# A nanobody against a polymer-forming cytoskeletal protein

The starting design is a nanobody that lies across the strands and neighboring loops of a polymer-forming cytoskeletal protein, using all three CDRs and part of its framework. Every structure and outcome here is computed, with effects drawn from comparing predicted interfaces, and nothing is measured.

Target: MGKRTDFSKFDKIETVLQPGTVLDGTLKFKKPLKIRGNFSGEIDSEAVLYVDEGAEIKADINARIVIISGRVTGNVTASERIEILSGGKVRGDLIASKVRIADEVEFSGQCRMIKDPETLDIFSAGVDKLKEIARSI

Starting nanobody: QVQLVESGGGLVQAGGSLRLSCAASGFTHRPSLEAWYRQAPGKEREWVAAIFLVSGEIKYADSVKGRFTISRDNAKNTVYLQMNSLKPEDTAVYYCYVNSRGSYWGQGTQVTVSA

Computed backbone of the complex, before any changes:
Amino acid sequence: MGKRTDFSKFDKIETVLQPGTVLDGTLKFKKPLKIRGNFSGEIDSEAVLYVDEGAEIKADINARIVIISGRVTGNVTASERIEILSGGKVRGDLIASKVRIADEVEFSGQCRMIKDPETLDIFSAGVDKLKEIARSI
Amino acid sequence: QVQLVESGGGLVQAGGSLRLSCAASGFTHRPSLEAWYRQAPGKEREWVAAIFLVSGEIKYADSVKGRFTISRDNAKNTVYLQMNSLKPEDTAVYYCYVNSRGSYWGQGTQVTVSA
Repeated sequence: MGKRTDFSKFDKIETVLQPGTVLDGTLKFKKPLKIRGNFSGEIDSEAVLYVDEGAEIKADINARIVIISGRVTGNVTASERIEILSGGKVRGDLIASKVRIADEVEFSGQCRMIKDPETLDIFSAGVDKLKEIARSI
Repeated sequence: QVQLVESGGGLVQAGGSLRLSCAASGFTHRPSLEAWYRQAPGKEREWVAAIFLVSGEIKYADSVKGRFTISRDNAKNTVYLQMNSLKPEDTAVYYCYVNSRGSYWGQGTQVTVSA
């Protein structure tokens, strides 16, 4: 990849990185973005990131909300919330005010909440993952 | 190596103010989050304030909203916690926390608020 594309300049355009896309670099955006392809590098946003089933991300992700159905290797920081949906696979640390992990998720890493423990939203996580999350707090 | 150096703690009467500083150095990856935590004797460490460095979003624990202000100086790579209207229940060891592909903690600085 010789040049990087900054999708944050396309306000009011919903952007989807389709399957088969392979990008490396820094991705910045201000509107909801969906990734269905492969990406490596850094993802920086104030908006919602959707990592769809089949997507493979090797990146540090920073967004307001991150919703993961695909595979992520790297740290995920969300100022509001992270949701890992069924089939999601994440290797790395999660940092958010709220984290929701559905059934049938592969998660390896630490989870750090930036709110009081009583505000933690972990109702669908498995027992071992709940113990890991509690230790991280 | 990574270094977090905290300063600014001390003894203050209730209603007083303190400003904590945390100077960061040695990071090889851009931090995603900078935060302050505190731990009172016999209690669990609790979150106080945070800056999400990409968005610039700032969040506070309910117990400190309106009294504490987190800020940073990008040039000095230093994060601050301005603590006003201090109460005895704010007495704790205050810890700087940075996430940059891992968790990093400072050594802690004691804040004691006398009635």

Numbering runs sequentially along each chain, without an antibody scheme. The nanobody's Arg30 and Arg101 pair with target aspartates, its CDR2 sits around target Ser79, and its framework Trp47 rests on target Ile114 and Lys115. Each candidate modifies the best design so far, called the reference.

## 1. Positions 30 and 101

The first candidate has lysine in place of Arg30 and tyrosine in place of Arg101, whose arginines form salt bridges with target Asp44 and Asp60, respectively. When the pair is modeled, the complex is destabilized, and no reliable pose emerges. Tyrosine cannot supply a positive charge, though either substitution could be responsible.

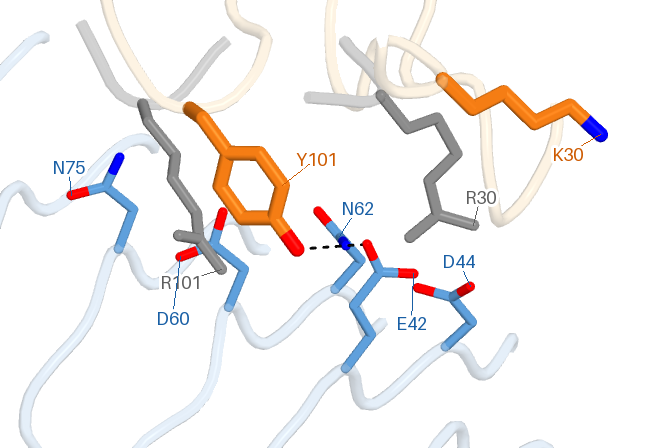
Lys30 and Tyr101 near target Glu42, Asp44 and Asp60, with old side chains gray, new ones orange and target residues blue. Only one of the repeated predictions is pictured each time, with dashes for its possible hydrogen bonds; the text counts only contacts that most of the models share.

## 2. Position 33

Next comes arginine in place of Leu33, which packs against target Ile95. Predicted engagement of the target wanes, and the nanobody's placement becomes uncertain. A charged side chain probably suits this hydrophobic spot poorly.

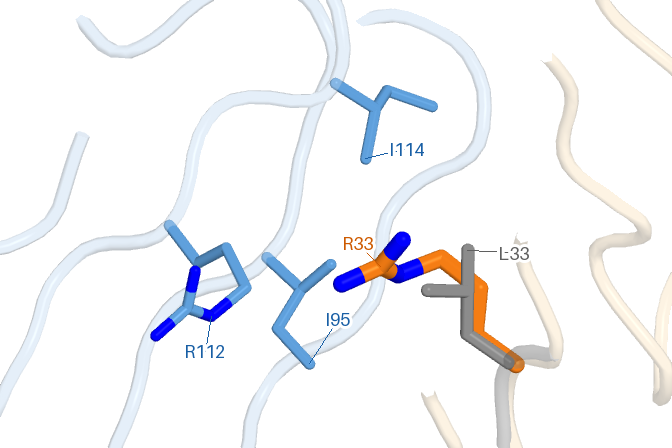
Arg33, overlaid on the reference pose, with target Ile95, Arg112 and Ile114.

## 3. Positions 33 and 52

Here we have methionine in place of Leu33, the neighbor of target Ile95, and serine in place of Phe52, which covers target Thr77, Ala78, Ser79 and Ile114. The predicted effect is weaker binding, with no dependable pose. Losing the broad ring is a plausible cause, but methionine may contribute.

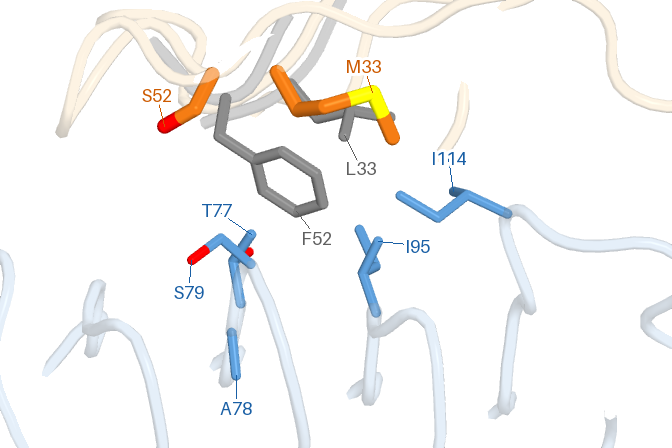
Met33 and Ser52, overlaid on the reference pose, with target Thr77, Ser79, Ile95 and Ile114.

## 4. Positions 32 and 57

This candidate has asparagine in place of Ser32 and aspartate in place of Glu57. The old residues hydrogen-bond to target Thr77 and Ser79, respectively. Carrying both substitutions, the modeled complex appears far more stable, and it becomes the reference.

Asn32 keeps the Thr77 bond and adds one to target Asn62. Asp57 retains its bond and packs against Ser79, although it lies near the like charge of target Glu80. The nanobody's Ser55 now touches target Glu46, while its Lys59 loses hydrogen bonds to target Ser79 and Ser97. The amide's extra reach may help, but the two contributions cannot be separated.

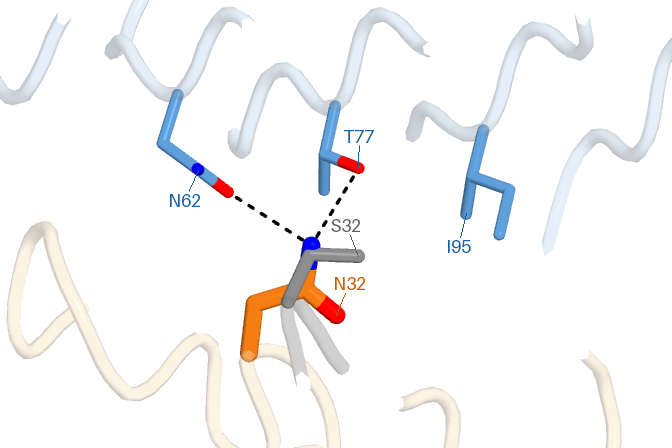
Asparagine in place of Ser32, with target Asn62, Thr77 and Ile95.

## 5. Positions 54 and 97

Now we have serine in place of Val54, which packs on target Asp44 and Asn62, and arginine in place of Tyr97, which lies against target Arg112. When these are modeled, the complex is severely destabilized and has no trustworthy arrangement. Reduced packing and repulsion between the arginines are both possible causes.

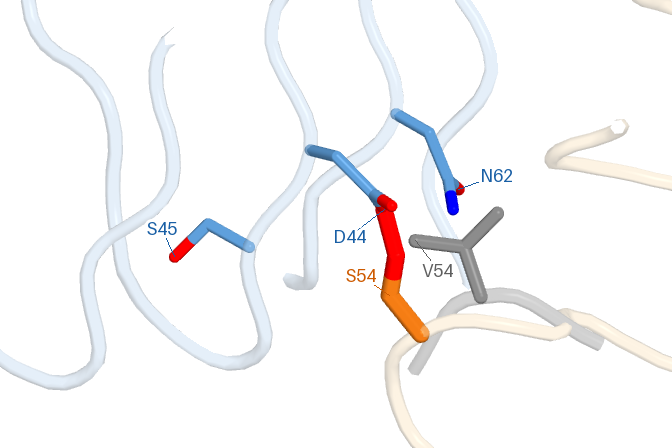
Serine in place of Val54, with target Asp44, Ser45 and Asn62.

## 6. Positions 99 and 103

In CDR3, this candidate has tyrosine in place of Asn99, which packs on target Ile95, and asparagine in place of Ser103, which only grazes target Arg112. Predicted engagement intensifies, and both substitutions enter the reference.

Tyr99 packs on target Asp93 and Ile95 and hydrogen-bonds to Asn75 and Asp93, while Asn103 bonds to target Gln110. The nanobody's Tyr97 gains a hydrogen bond to target Arg112, and its Asn32 loses the one to Thr77. The larger side chains probably help by reaching additional polar partners.

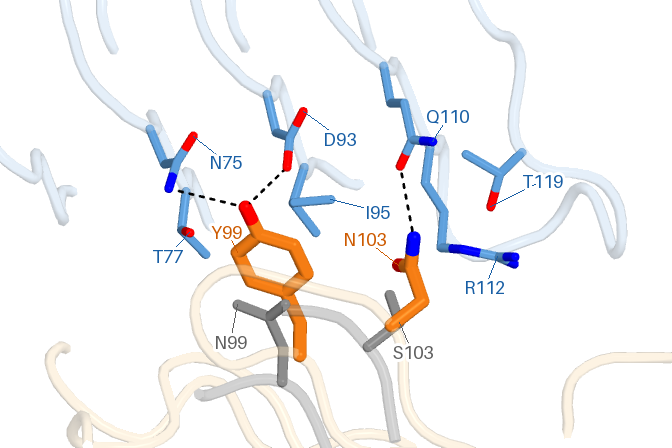
Tyr99 and Asn103 with target Asn75, Asp93, Ile95 and Gln110.

## 7. Position 101

The single substitution here is serine in place of Arg101, the salt-bridge partner of target Asp60. The expected effect is much weaker binding. Ser101 finds no lasting contact, the nanobody's Arg30 loses a salt bridge to target Glu42, and its Tyr97 leaves target Arg112 for Leu120. These distant changes suggest that Arg101 helps orient the whole nanobody.

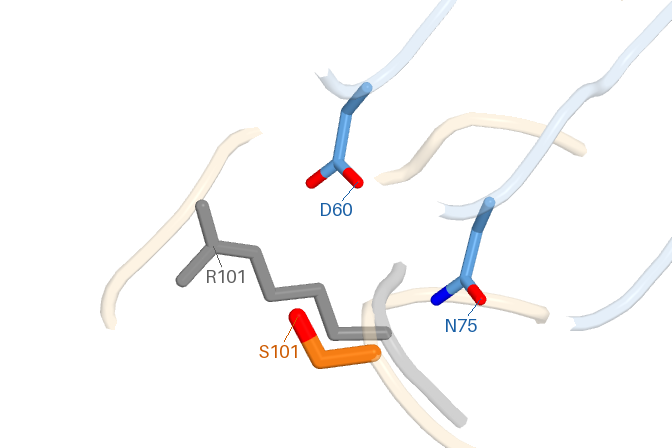
Serine in place of Arg101, with target Asp60 and Asn75.

## 8. Position 30

Lysine in place of Arg30 returns, this time alone. In the reference, the arginine bridges both Glu42 and Asp44 of the target. Carrying lysine, the modeled complex appears far less stable and lacks a convincing pose. Charge alone seems insufficient, perhaps because the broad guanidinium group can span two carboxylates more readily than an amine can.

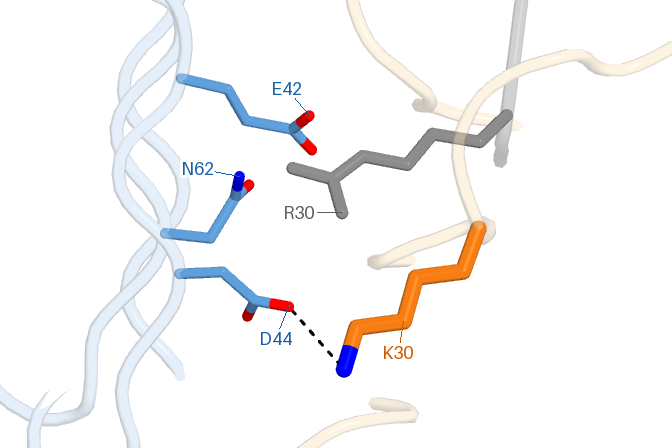
Lysine in place of Arg30, with target Glu42, Asp44 and Asn62.

## 9. Position 99

Next is glutamine in place of Tyr99, which contacts target Asn75, Asp93 and Ile95. When this is modeled, the complex is strongly destabilized and its geometry is unresolved. Glutamine can hydrogen-bond, but presumably cannot match the ring's reach and packing surface.

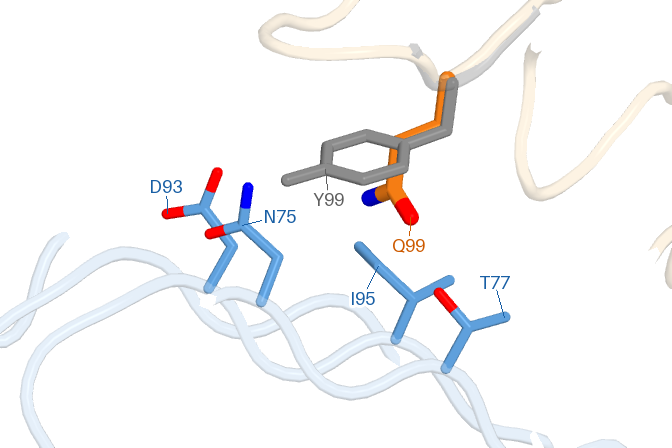
Gln99, overlaid on the reference pose, with target Asn75, Asp93 and Ile95.

## 10. Position 55

This candidate has valine in place of Ser55, which rests against target Glu46. Computed engagement intensifies, and valine is carried forward. Val55 packs on target Ala63 instead, and a compact hydrophobic side chain plausibly suits that methyl group.

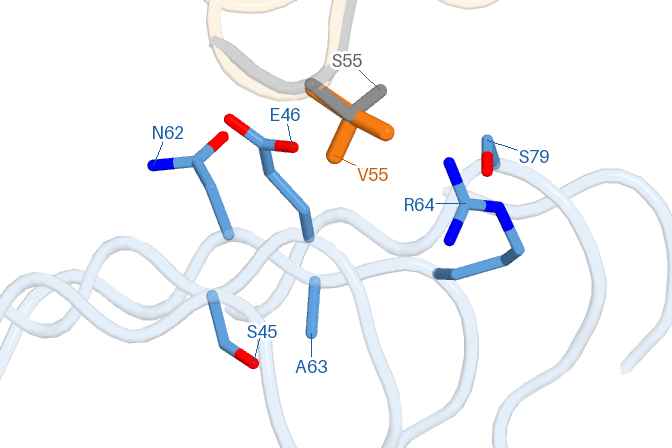
Valine in place of Ser55, with target Glu46, Ala63 and Ser79.

## 11. Positions 52 and 54

Here we have valine in place of Phe52, which spans target Thr77 to Ser79 and Ile114, and threonine in place of Val54, which touches target Asp44 and Asn62. The computed effect is much weaker binding, without a credible pose. Threonine preserves valine's shape, so the missing ring is the more obvious suspect, though added polarity could also matter.

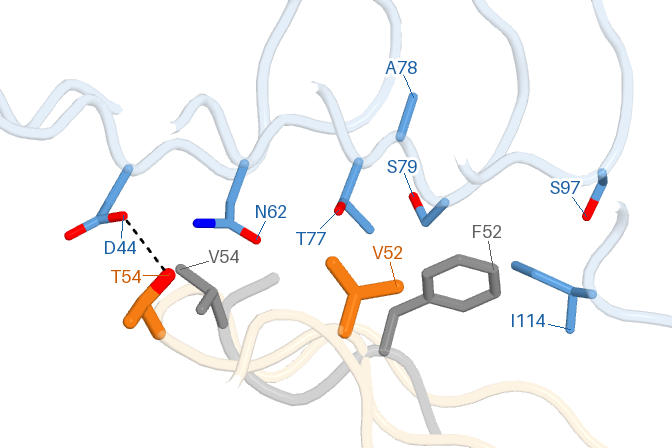
Val52 and Thr54 with target Asp44, Asn62, Thr77, Ser79 and Ile114.

## 12. Positions 55 and 59

This pair is asparagine in place of Val55 and threonine in place of Lys59, which pack on target Ala63 and Ser79, respectively. Carrying both, the modeled complex appears far less stable than the reference. Asn55 trades Ala63 for contact with target Glu46 and a hydrogen bond to Ser79, while Thr59 makes no persistent contact. The new bond apparently cannot repay the lost packing.

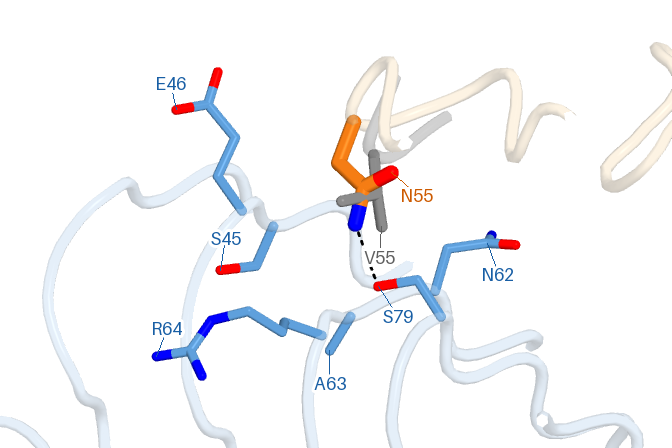
Asparagine in place of Val55, with target Glu46, Ala63 and Ser79.

## 13. Positions 97 and 99

Now there is histidine in place of both Tyr97, which packs and hydrogen-bonds with target Arg112, and Tyr99, which contacts target Asn75, Asp93 and Ile95. When these are modeled, the complex is destabilized. His97 preserves both interactions, but His99 keeps only Ile95, and the nanobody's Asn103 loses target Gln110. The shorter reach at position 99 is the likelier cause.

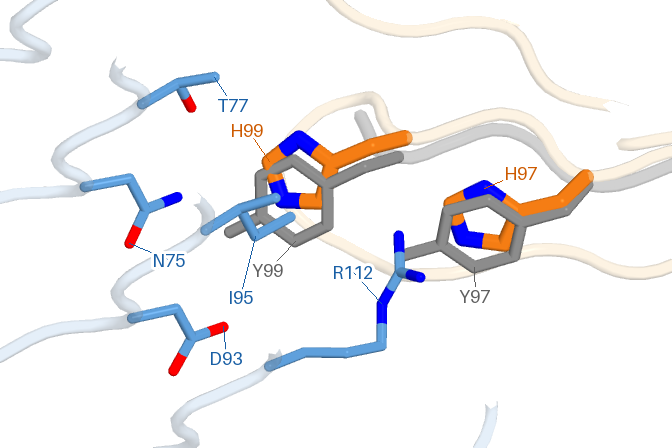
His97 and His99 with target Asn75, Asp93, Ile95 and Arg112.

## 14. Positions 32 and 97

This candidate has arginine in place of Asn32, which contacts target Asn62 and Thr77, and valine in place of Tyr97, the partner of target Arg112. Predicted engagement wanes sharply. Arg32 hydrogen-bonds to Thr77 but gives up Asn62, and Val97 has no stable partner. The nanobody's Tyr99 loses packing and its Asn103 loses target Gln110, suggesting that one or both substitutions unsettle CDR3.

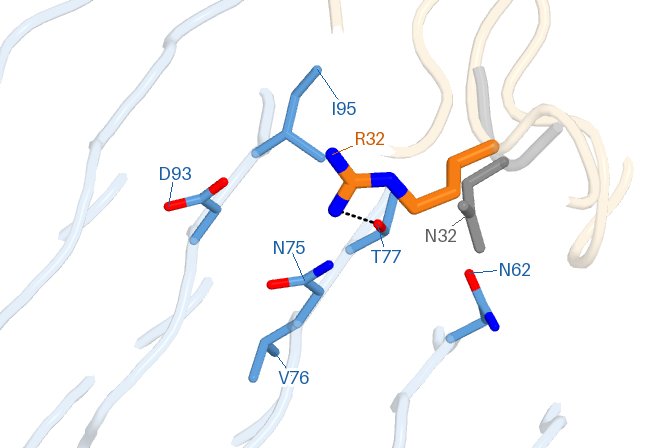
Arginine in place of Asn32, with target Asn62, Asn75 and Thr77.

## 15. Positions 55 and 99

Here we have isoleucine in place of Val55, which packs on target Ala63, and phenylalanine in place of Tyr99, whose hydroxyl bonds to target Asn75 and Asp93. The predicted effect is weaker binding. Ile55 keeps Ala63 and also touches target Ser79, while Phe99 retains the ring's packing without its hydrogen bonds. The missing hydroxyl may explain the decline, although the bulkier isoleucine could share the blame.

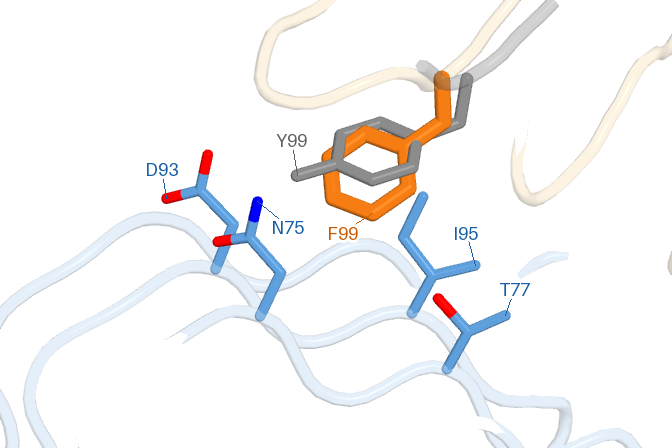
Phenylalanine in place of Tyr99, with target Asn75, Asp93 and Ile95.

## What this target wants

The best design is candidate 10, which carries Asn32, Val55, Asp57, Tyr99 and Asn103. Its interface is modeled with confidence, and it is predicted to bind far better than the starting nanobody.

Final nanobody: QVQLVESGGGLVQAGGSLRLSCAASGFTHRPNLEAWYRQAPGKEREWVAAIFLVVGDIKYADSVKGRFTISRDNAKNTVYLQMNSLKPEDTAVYYCYVYSRGNYWGQGTQVTVSA

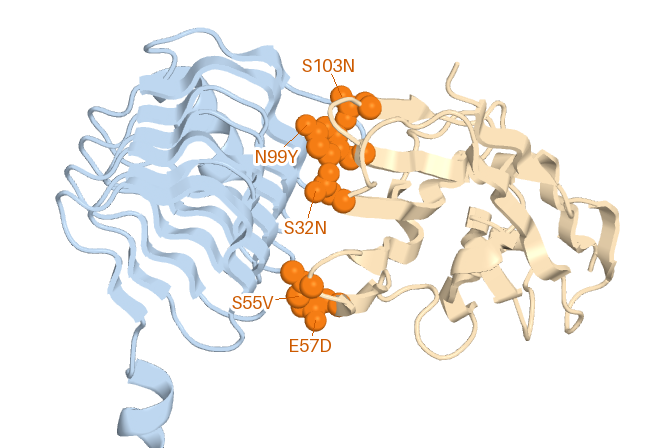
The final complex, with the target pale blue, the nanobody pale orange and the substituted side chains as orange spheres.

The predictions favor arginine at nanobody position 30, facing target Glu42 and Asp44, and tyrosine at 99, combining packing on target Ile95 with hydrogen bonds to Asn75 and Asp93. They also favor valine at 55, against target Ala63, and keeping Arg101, although its salt bridge is not evident in the final model.

The evidence for other nanobody positions comes from paired substitutions and is less certain. It supports Phe52 and Val54 for packing, Tyr97 against target Arg112, amides at 32 and 103 to reach target Asn62 and Gln110, and Asp57, which in the final model bonds to target Ser79 and forms a salt bridge with Arg64.

The predictions argue against shrinking the aromatic side chains, putting arginine at 33 beside target Ile95, or treating lysine as equivalent to arginine at 30.